Q: The target is cysteine desulfurase from Lacticaseibacillus, possibly one domain of it: MALAATGSAQGDPKTYQIGSTLKRFTLIDLGFVQTKNGNFQLQRSLDPNSPYTTANKLKMTVAKNLDKFQLDVTTGNGLKAINIFKTDATKENVEQYQYWINNLIERGVIEAK

The starting nanobody, numbered sequentially rather than by an antibody scheme, is: QLQLVESGGGLVQPGGSLRLSCEASGSIFSIYKMAWYRQAPGKQRELVAWITTESETDYADSVKGRFTISRDNAKNTVYLQMNSLRPEDTAIYYCAAMAVLRGRIVNHWGKGTPVTVSS

The two are predicted to dock like this:
């Protein structure tokens, strides 16, 4: 999906909005890394027991002005967005995804809409 | 691969000052955003300060006005000047380097330097 004030990962029925009190410091503290363009990117494995590069990942990009975001679940190399909500085969990914989403909400990066 | 070595930690009395250094080797330093983290006994590691490749800075609220992060790209070094130290600043301080390279997040960590603020 594109950067926007609201959004969701492919197949997630819930929609989120960018947090109204979000600060750059919070993003860095959560593990976001600033890109060359000034945006902030987070990548988190959705398998707490799996090696780094083969697991599906939560990927979030927050715009440099902190007013927009994009949320995806991707393959391990980060390049292809996928839908983990379609089958029971990815239910552990969905559980880990929800864990990370809840943390992002708690810290004020995004809000449930 | 980037290697980071912290120095300058030690024992200091409340109200004192220390200057931490983090020297990088093995890769291009200037492309990395740099940060200082700390971890006190029994607590989670926390971000203290960070500095961009253009020398813009941000600080944790608990250290604003007392700590200053800076970088010298010619010396491959990032610094943390810590003034008006308090016992709650006691922790192991870690240097970190962060970049997104070819679509992947790259993080490098130093081994840490201990700081104790005690009378």

A: All structures and binding outcomes here are computed predictions, not measurements.

Q: What does D58N+R104H+I105S do, with one edit in CDR2 and two in CDR3?

A: It is predicted to weaken binding greatly, so the starting design remains the incumbent, the best so far. There, the binder's Asp58 forms a salt bridge with target Arg24, its Arg104 lies near the like-charged target Lys57, and its Ile105 rests against target Val33, Leu42 and Gln43. The variant cannot be placed reliably. Losing a charge pair and a hydrophobic side chain could both hurt, but no single edit can be blamed.

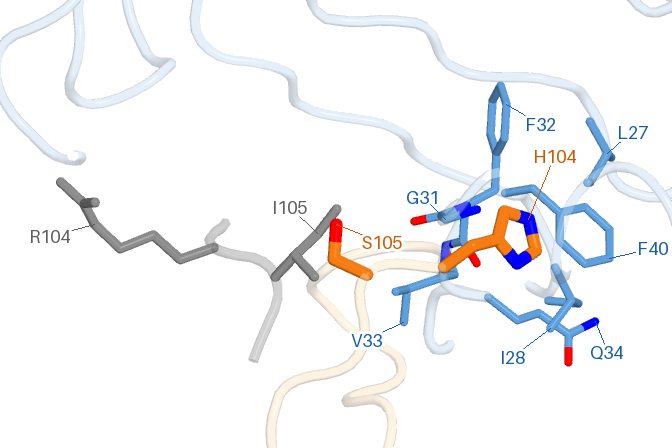
R104H+I105S is overlaid on the earlier pose near target Val33, Gln34 and Phe40, with old side chains gray, new ones orange and target residues blue. In every panel, a dashed line is a polar contact in that particular model; the discussion ignores those that don't recur across predictions.

Q: What about Y59A, in CDR2?

A: Predicted binding weakens, and the edit is dropped. The binder's Tyr59 only grazes target Phe25, and the alanine variant has no dependable pose. So slight a contact hardly explains the loss, though the ring may help support the nanobody's own structure.

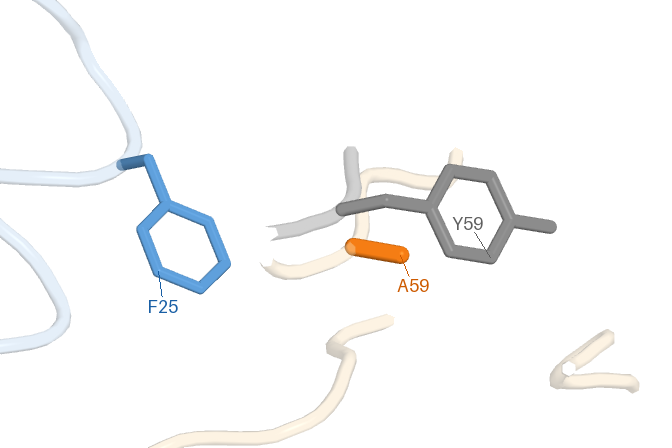
Y59A is shown beside target Phe25.

Q: How does T57S+D58E+Y59H fare, all within CDR2?

A: This step is predicted to strengthen binding greatly, and it becomes the incumbent. The binder's Glu58 keeps the salt bridge to target Arg24, now also lies against that residue, and hydrogen-bonds to the backbone of target Phe25. Its Ser57 gives up threonine's faint touch on Arg24, while its His59 brushes Phe25 as tyrosine did.

Elsewhere, binder Leu47 gains a backbone hydrogen bond to target Asp29, binder Trp50 meets Phe25, and binder Glu56 loses its salt bridge to Arg24. Glutamate's extra methylene plausibly gives better reach to this target helix, but the three edits share the credit.

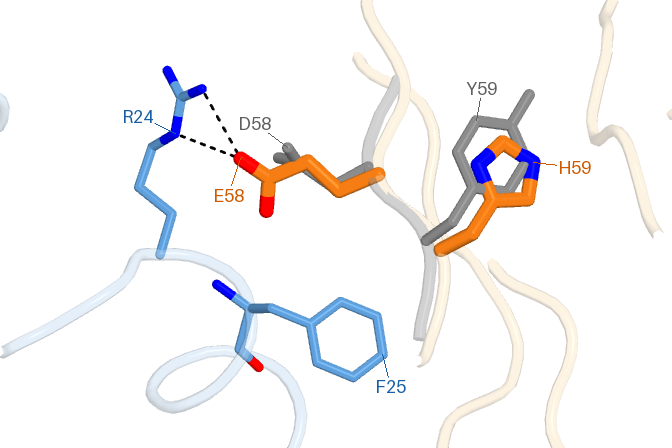
D58E+Y59H is shown with target Arg24 and Phe25.

Q: And T52V, in the same loop?

A: It is predicted to weaken binding, so Thr52 stays. The threonine skims target Gln34, and valine skims both Gln34 and target Arg24. Binder Glu56 regains its salt bridge, while binder Leu47 loses its backbone hydrogen bond. Valine is about the size of threonine but has a methyl in place of the hydroxyl, which may suit these polar neighbours less well.

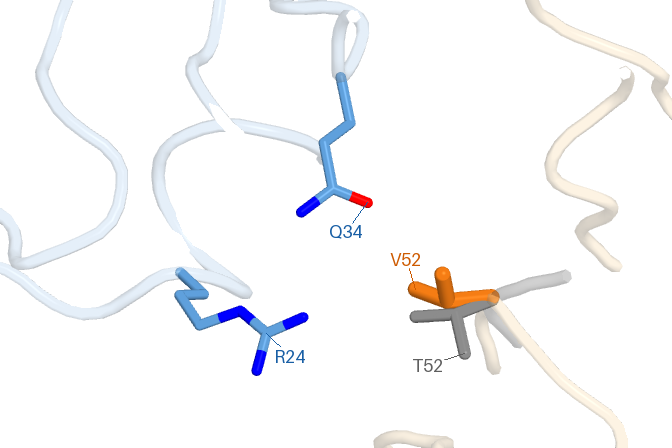
T52V is shown with target Arg24 and Gln34.

Q: What happens with R104S, in CDR3?

A: Predicted binding is essentially unchanged, and the incumbent stands. Serine removes the binder's positive charge near target Lys57 and makes only a glancing contact with target Gln43. Separating like charges can help, but this pair apparently costs little, perhaps because both side chains are flexible and screened by water.

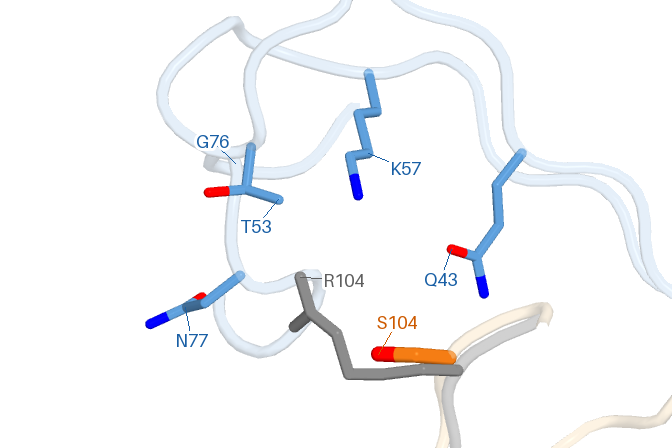
R104S is shown with target Gln43, Thr53 and Lys57.

Q: Back in CDR2, what does E58N do?

A: Binding is predicted to weaken sharply, so Glu58 is kept. The glutamate lies along target Arg24, pairs with its charge and bonds to the backbone of target Phe25. With asparagine, no trustworthy pose emerges. Being both shorter and neutral, it probably supplies neither the reach nor the attraction.

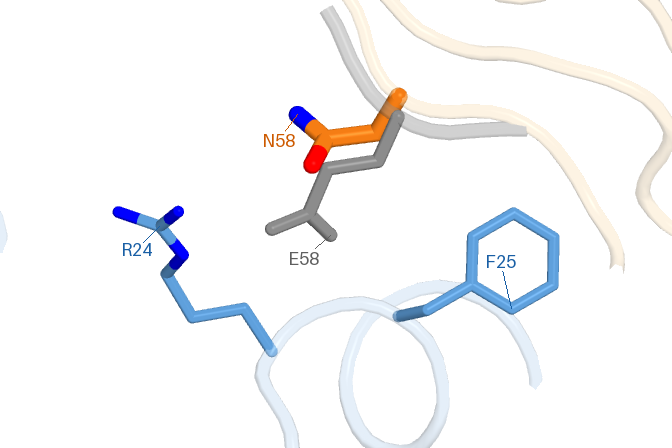
E58N is overlaid on the earlier pose beside target Arg24 and Phe25.

Q: How about V100A, in CDR3?

A: A large weakening of binding is predicted, and valine stays. The binder's Val100 covers Val33 and Thr35 on a target strand, whereas alanine reaches only Thr35. The two lost methyl groups seem to matter because they bury the target's hydrophobic Val33.

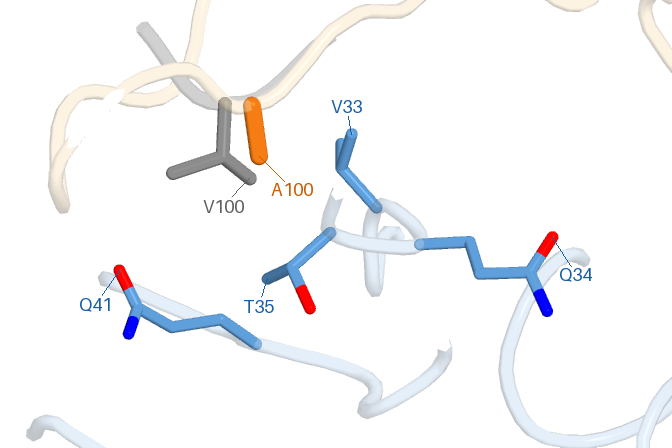
V100A is shown with target Val33, Gln34, Thr35 and Gln41.

Q: And M98L, nearby in CDR3?

A: This too is predicted to weaken binding greatly and is discarded. In the incumbent, binder Met98 touches both Ile28 on the target helix and Val33 on the target strand. Leucine retains only Val33. It is similarly hydrophobic, but branched and shorter, so the position likely depends on methionine's length and flexibility.

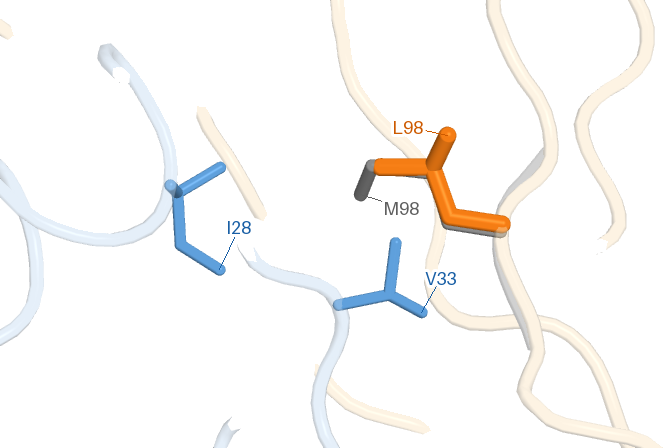
M98L is shown with target Ile28 and Val33.

Q: What comes of K33Q, in CDR1?

A: It is predicted to strengthen binding and joins the incumbent. The binder's Lys33 simply leans on target Gln34, while glutamine keeps that contact and adds a hydrogen bond to the Gln34 backbone. Binder Glu56 recovers its salt bridge to target Arg24, although binder Leu47 loses its bond to target Asp29 and binder Trp50 leaves target Phe25. An amide is a natural partner for a strand's free backbone groups, which may account for the gain.

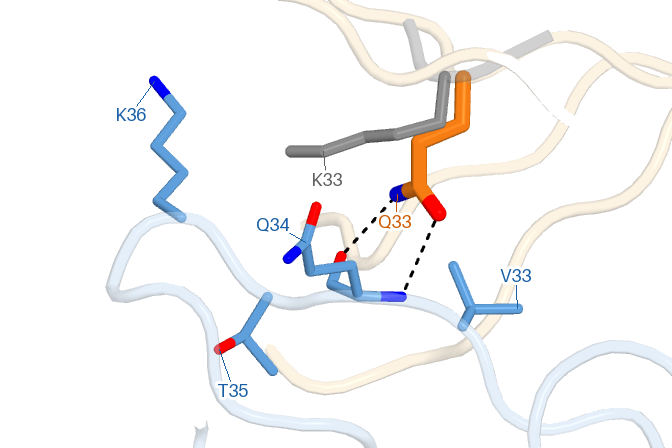
K33Q is shown with target Val33, Gln34, Thr35 and Lys36.

Q: What does T52P do in CDR2?

A: It leaves predicted binding about level and is not adopted. Proline, like threonine, makes only a marginal contact with target Gln34. Binder Ser55 gains a hydrogen bond to target Arg24 as binder Glu56 loses its salt bridge there, an exchange that may roughly cancel.

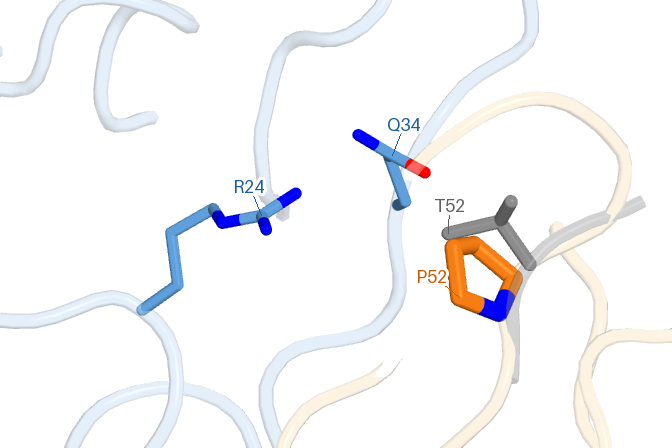
T52P is shown with target Arg24 and Gln34.

Q: And I105F, in CDR3?

A: No real change in binding is predicted, so Ile105 stays. Phenylalanine keeps the contacts with target Val33, Leu42 and Gln43 and extends to target Gln41. Binder Glu58 also settles against target Phe25, but binder Gly103 loses its backbone hydrogen bond to Gln43. The site appears to have room for a larger hydrophobic group without rewarding it.

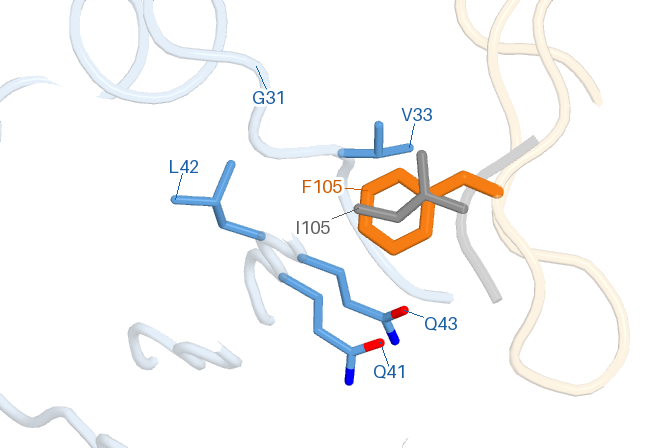
I105F is shown with target Val33, Gln41, Leu42 and Gln43.

Q: How does Q33Y fare in CDR1?

A: It is predicted to weaken binding substantially, and the incumbent keeps Gln33. Tyrosine spreads over target Ile28, Val33 and Gln34 and bonds to the backbone of target Phe32, while binder Trp50 regains target Phe25. The bond to the Gln34 backbone disappears, however. The contacts alone do not explain so large a drop; the ring may crowd a spot better fitted to a slender side chain.

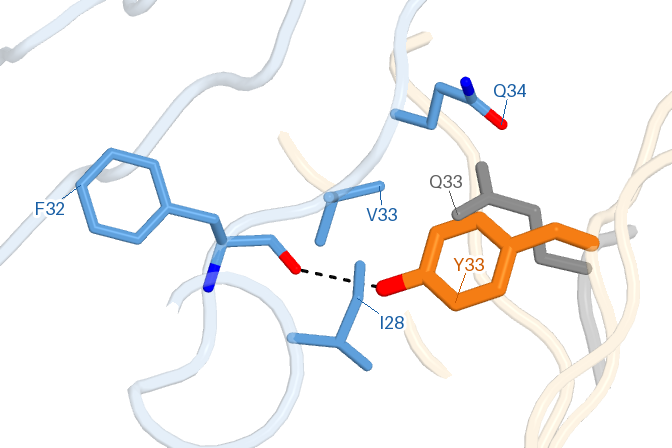
Q33Y is shown with target Ile28, Phe32, Val33 and Gln34.

Q: What about T52N, in CDR2?

A: Predicted binding strengthens, making this the incumbent. Where threonine scarcely reached target Gln34, the binder's Asn52 hydrogen-bonds to it, and binder Glu58 gains contact with target Phe25. Asparagine's amide can both donate and accept hydrogen bonds, and here it seems to sit at a useful distance from the glutamine.

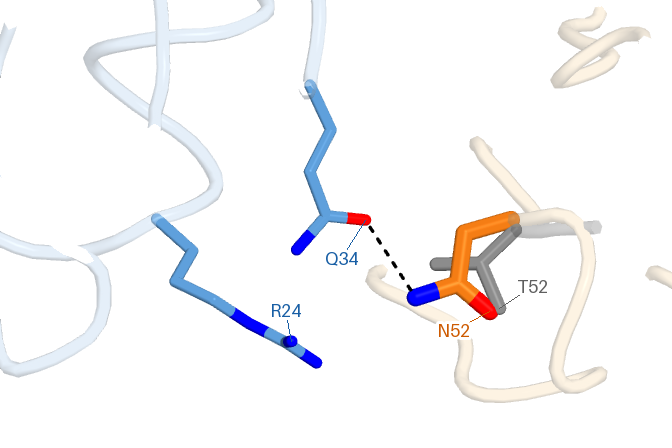
T52N is shown with target Arg24 and Gln34.

Q: What does E58L do, further along CDR2?

A: Binding is predicted to hold about steady, and Glu58 remains. Leucine cannot form the salt bridge, yet it still lies against target Arg24 and Phe25. Binder Trp50 loses contact with target Phe40. Set beside E58N, this step suggests that the charge is dispensable if the side chain offers enough nonpolar surface to the arginine's stalk and the phenyl ring.

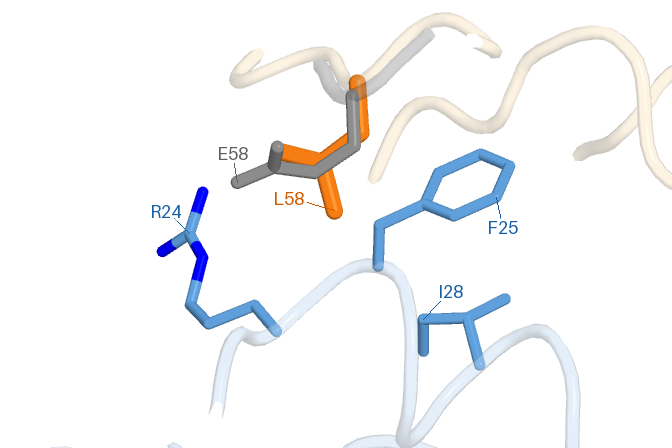
E58L is shown with target Arg24, Phe25 and Ile28.

Q: And N52L?

A: The edit is predicted to weaken binding, so Asn52 is retained. Leucine presses against target Gln34, but its side chain cannot hydrogen-bond. Its neighbours shift too: binder Gln33 trades its packing against Gln34 for target Val33, binder Trp50 trades Gln34 and target Phe40 for target Phe25, and binder Glu56 comes to rest on target Arg24. As with valine, a branched hydrocarbon seems a poor partner for this polar spot.

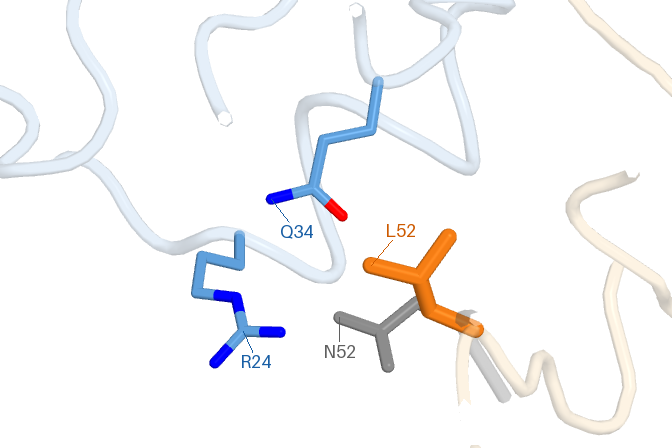
N52L is shown with target Arg24 and Gln34.

Q: What happens with W50V+N52K+V100Y, across CDR2 and CDR3?

A: Together they are predicted to weaken binding greatly, and none is kept. The binder's Trp50 spans target Ile28, Gln34 and Phe40, whereas valine reaches only Ile28. Binder Lys52 still hydrogen-bonds to Gln34 and also lies against it, but binder Gln33 loses its hold on that residue. Binder Tyr100 keeps target Thr35 and swaps target Val33 for Gln41. Lost hydrophobic cover is a plausible cause, though this step isolates no edit.

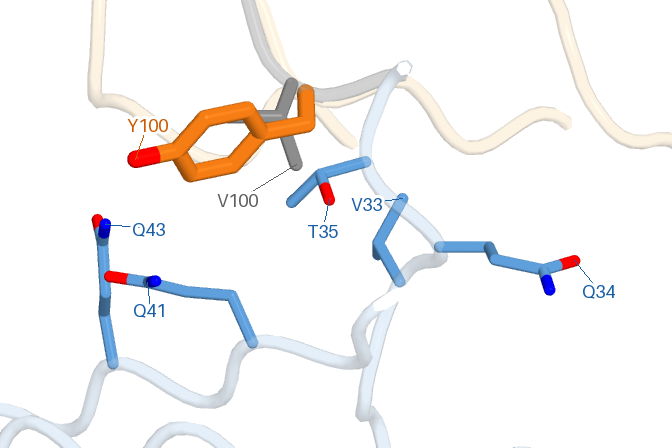
V100Y is shown with target Val33, Thr35 and Gln41.

Q: Which design comes out best overall?

A: The incumbent carrying K33Q+T52N+T57S+D58E+Y59H is predicted to bind far more strongly than the start, and its interface is modelled with confidence. Its sequence is: QLQLVESGGGLVQPGGSLRLSCEASGSIFSIYQMAWYRQAPGKQRELVAWINTESESEHADSVKGRFTISRDNAKNTVYLQMNSLRPEDTAIYYCAAMAVLRGRIVNHWGKGTPVTVSS

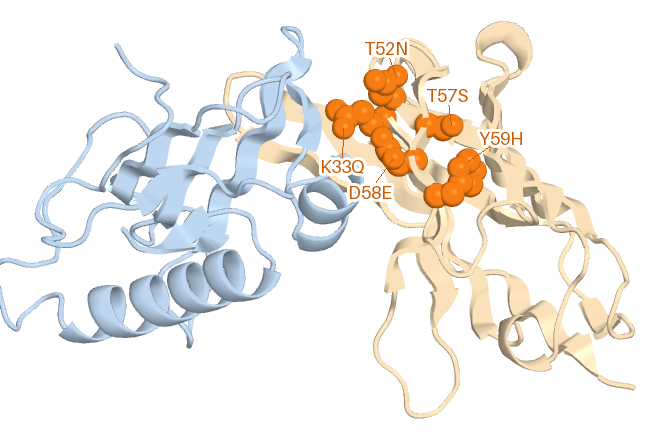
The whole final complex has the target in pale blue and the binder in pale orange, with side chains that differ from the start as orange spheres.

Q: What does this target want from a binder?

A: The predictions favor well-fitted hydrophobic cover over target Ile28 and Val33 and their neighbours. On the binder, that means methionine at 98, valine at 100, and isoleucine or phenylalanine at 105. Its Trp50 and framework Leu47 also make broad contacts, though neither is tested alone.

Around target Gln34, they favor amides: binder Gln33 for the backbone and binder Asn52 for another hydrogen bond. Against target Arg24 and Phe25, binder position 58 does about equally well with glutamate or leucine, while removing the charge at binder position 104 makes little difference.

On the binder, the predictions argue against asparagine at 58, alanine at 59 or 100, leucine at 98, tyrosine at 33, and valine or leucine at 52. They favor side chains whose length and polarity match the local surface over ones that merely touch more of it.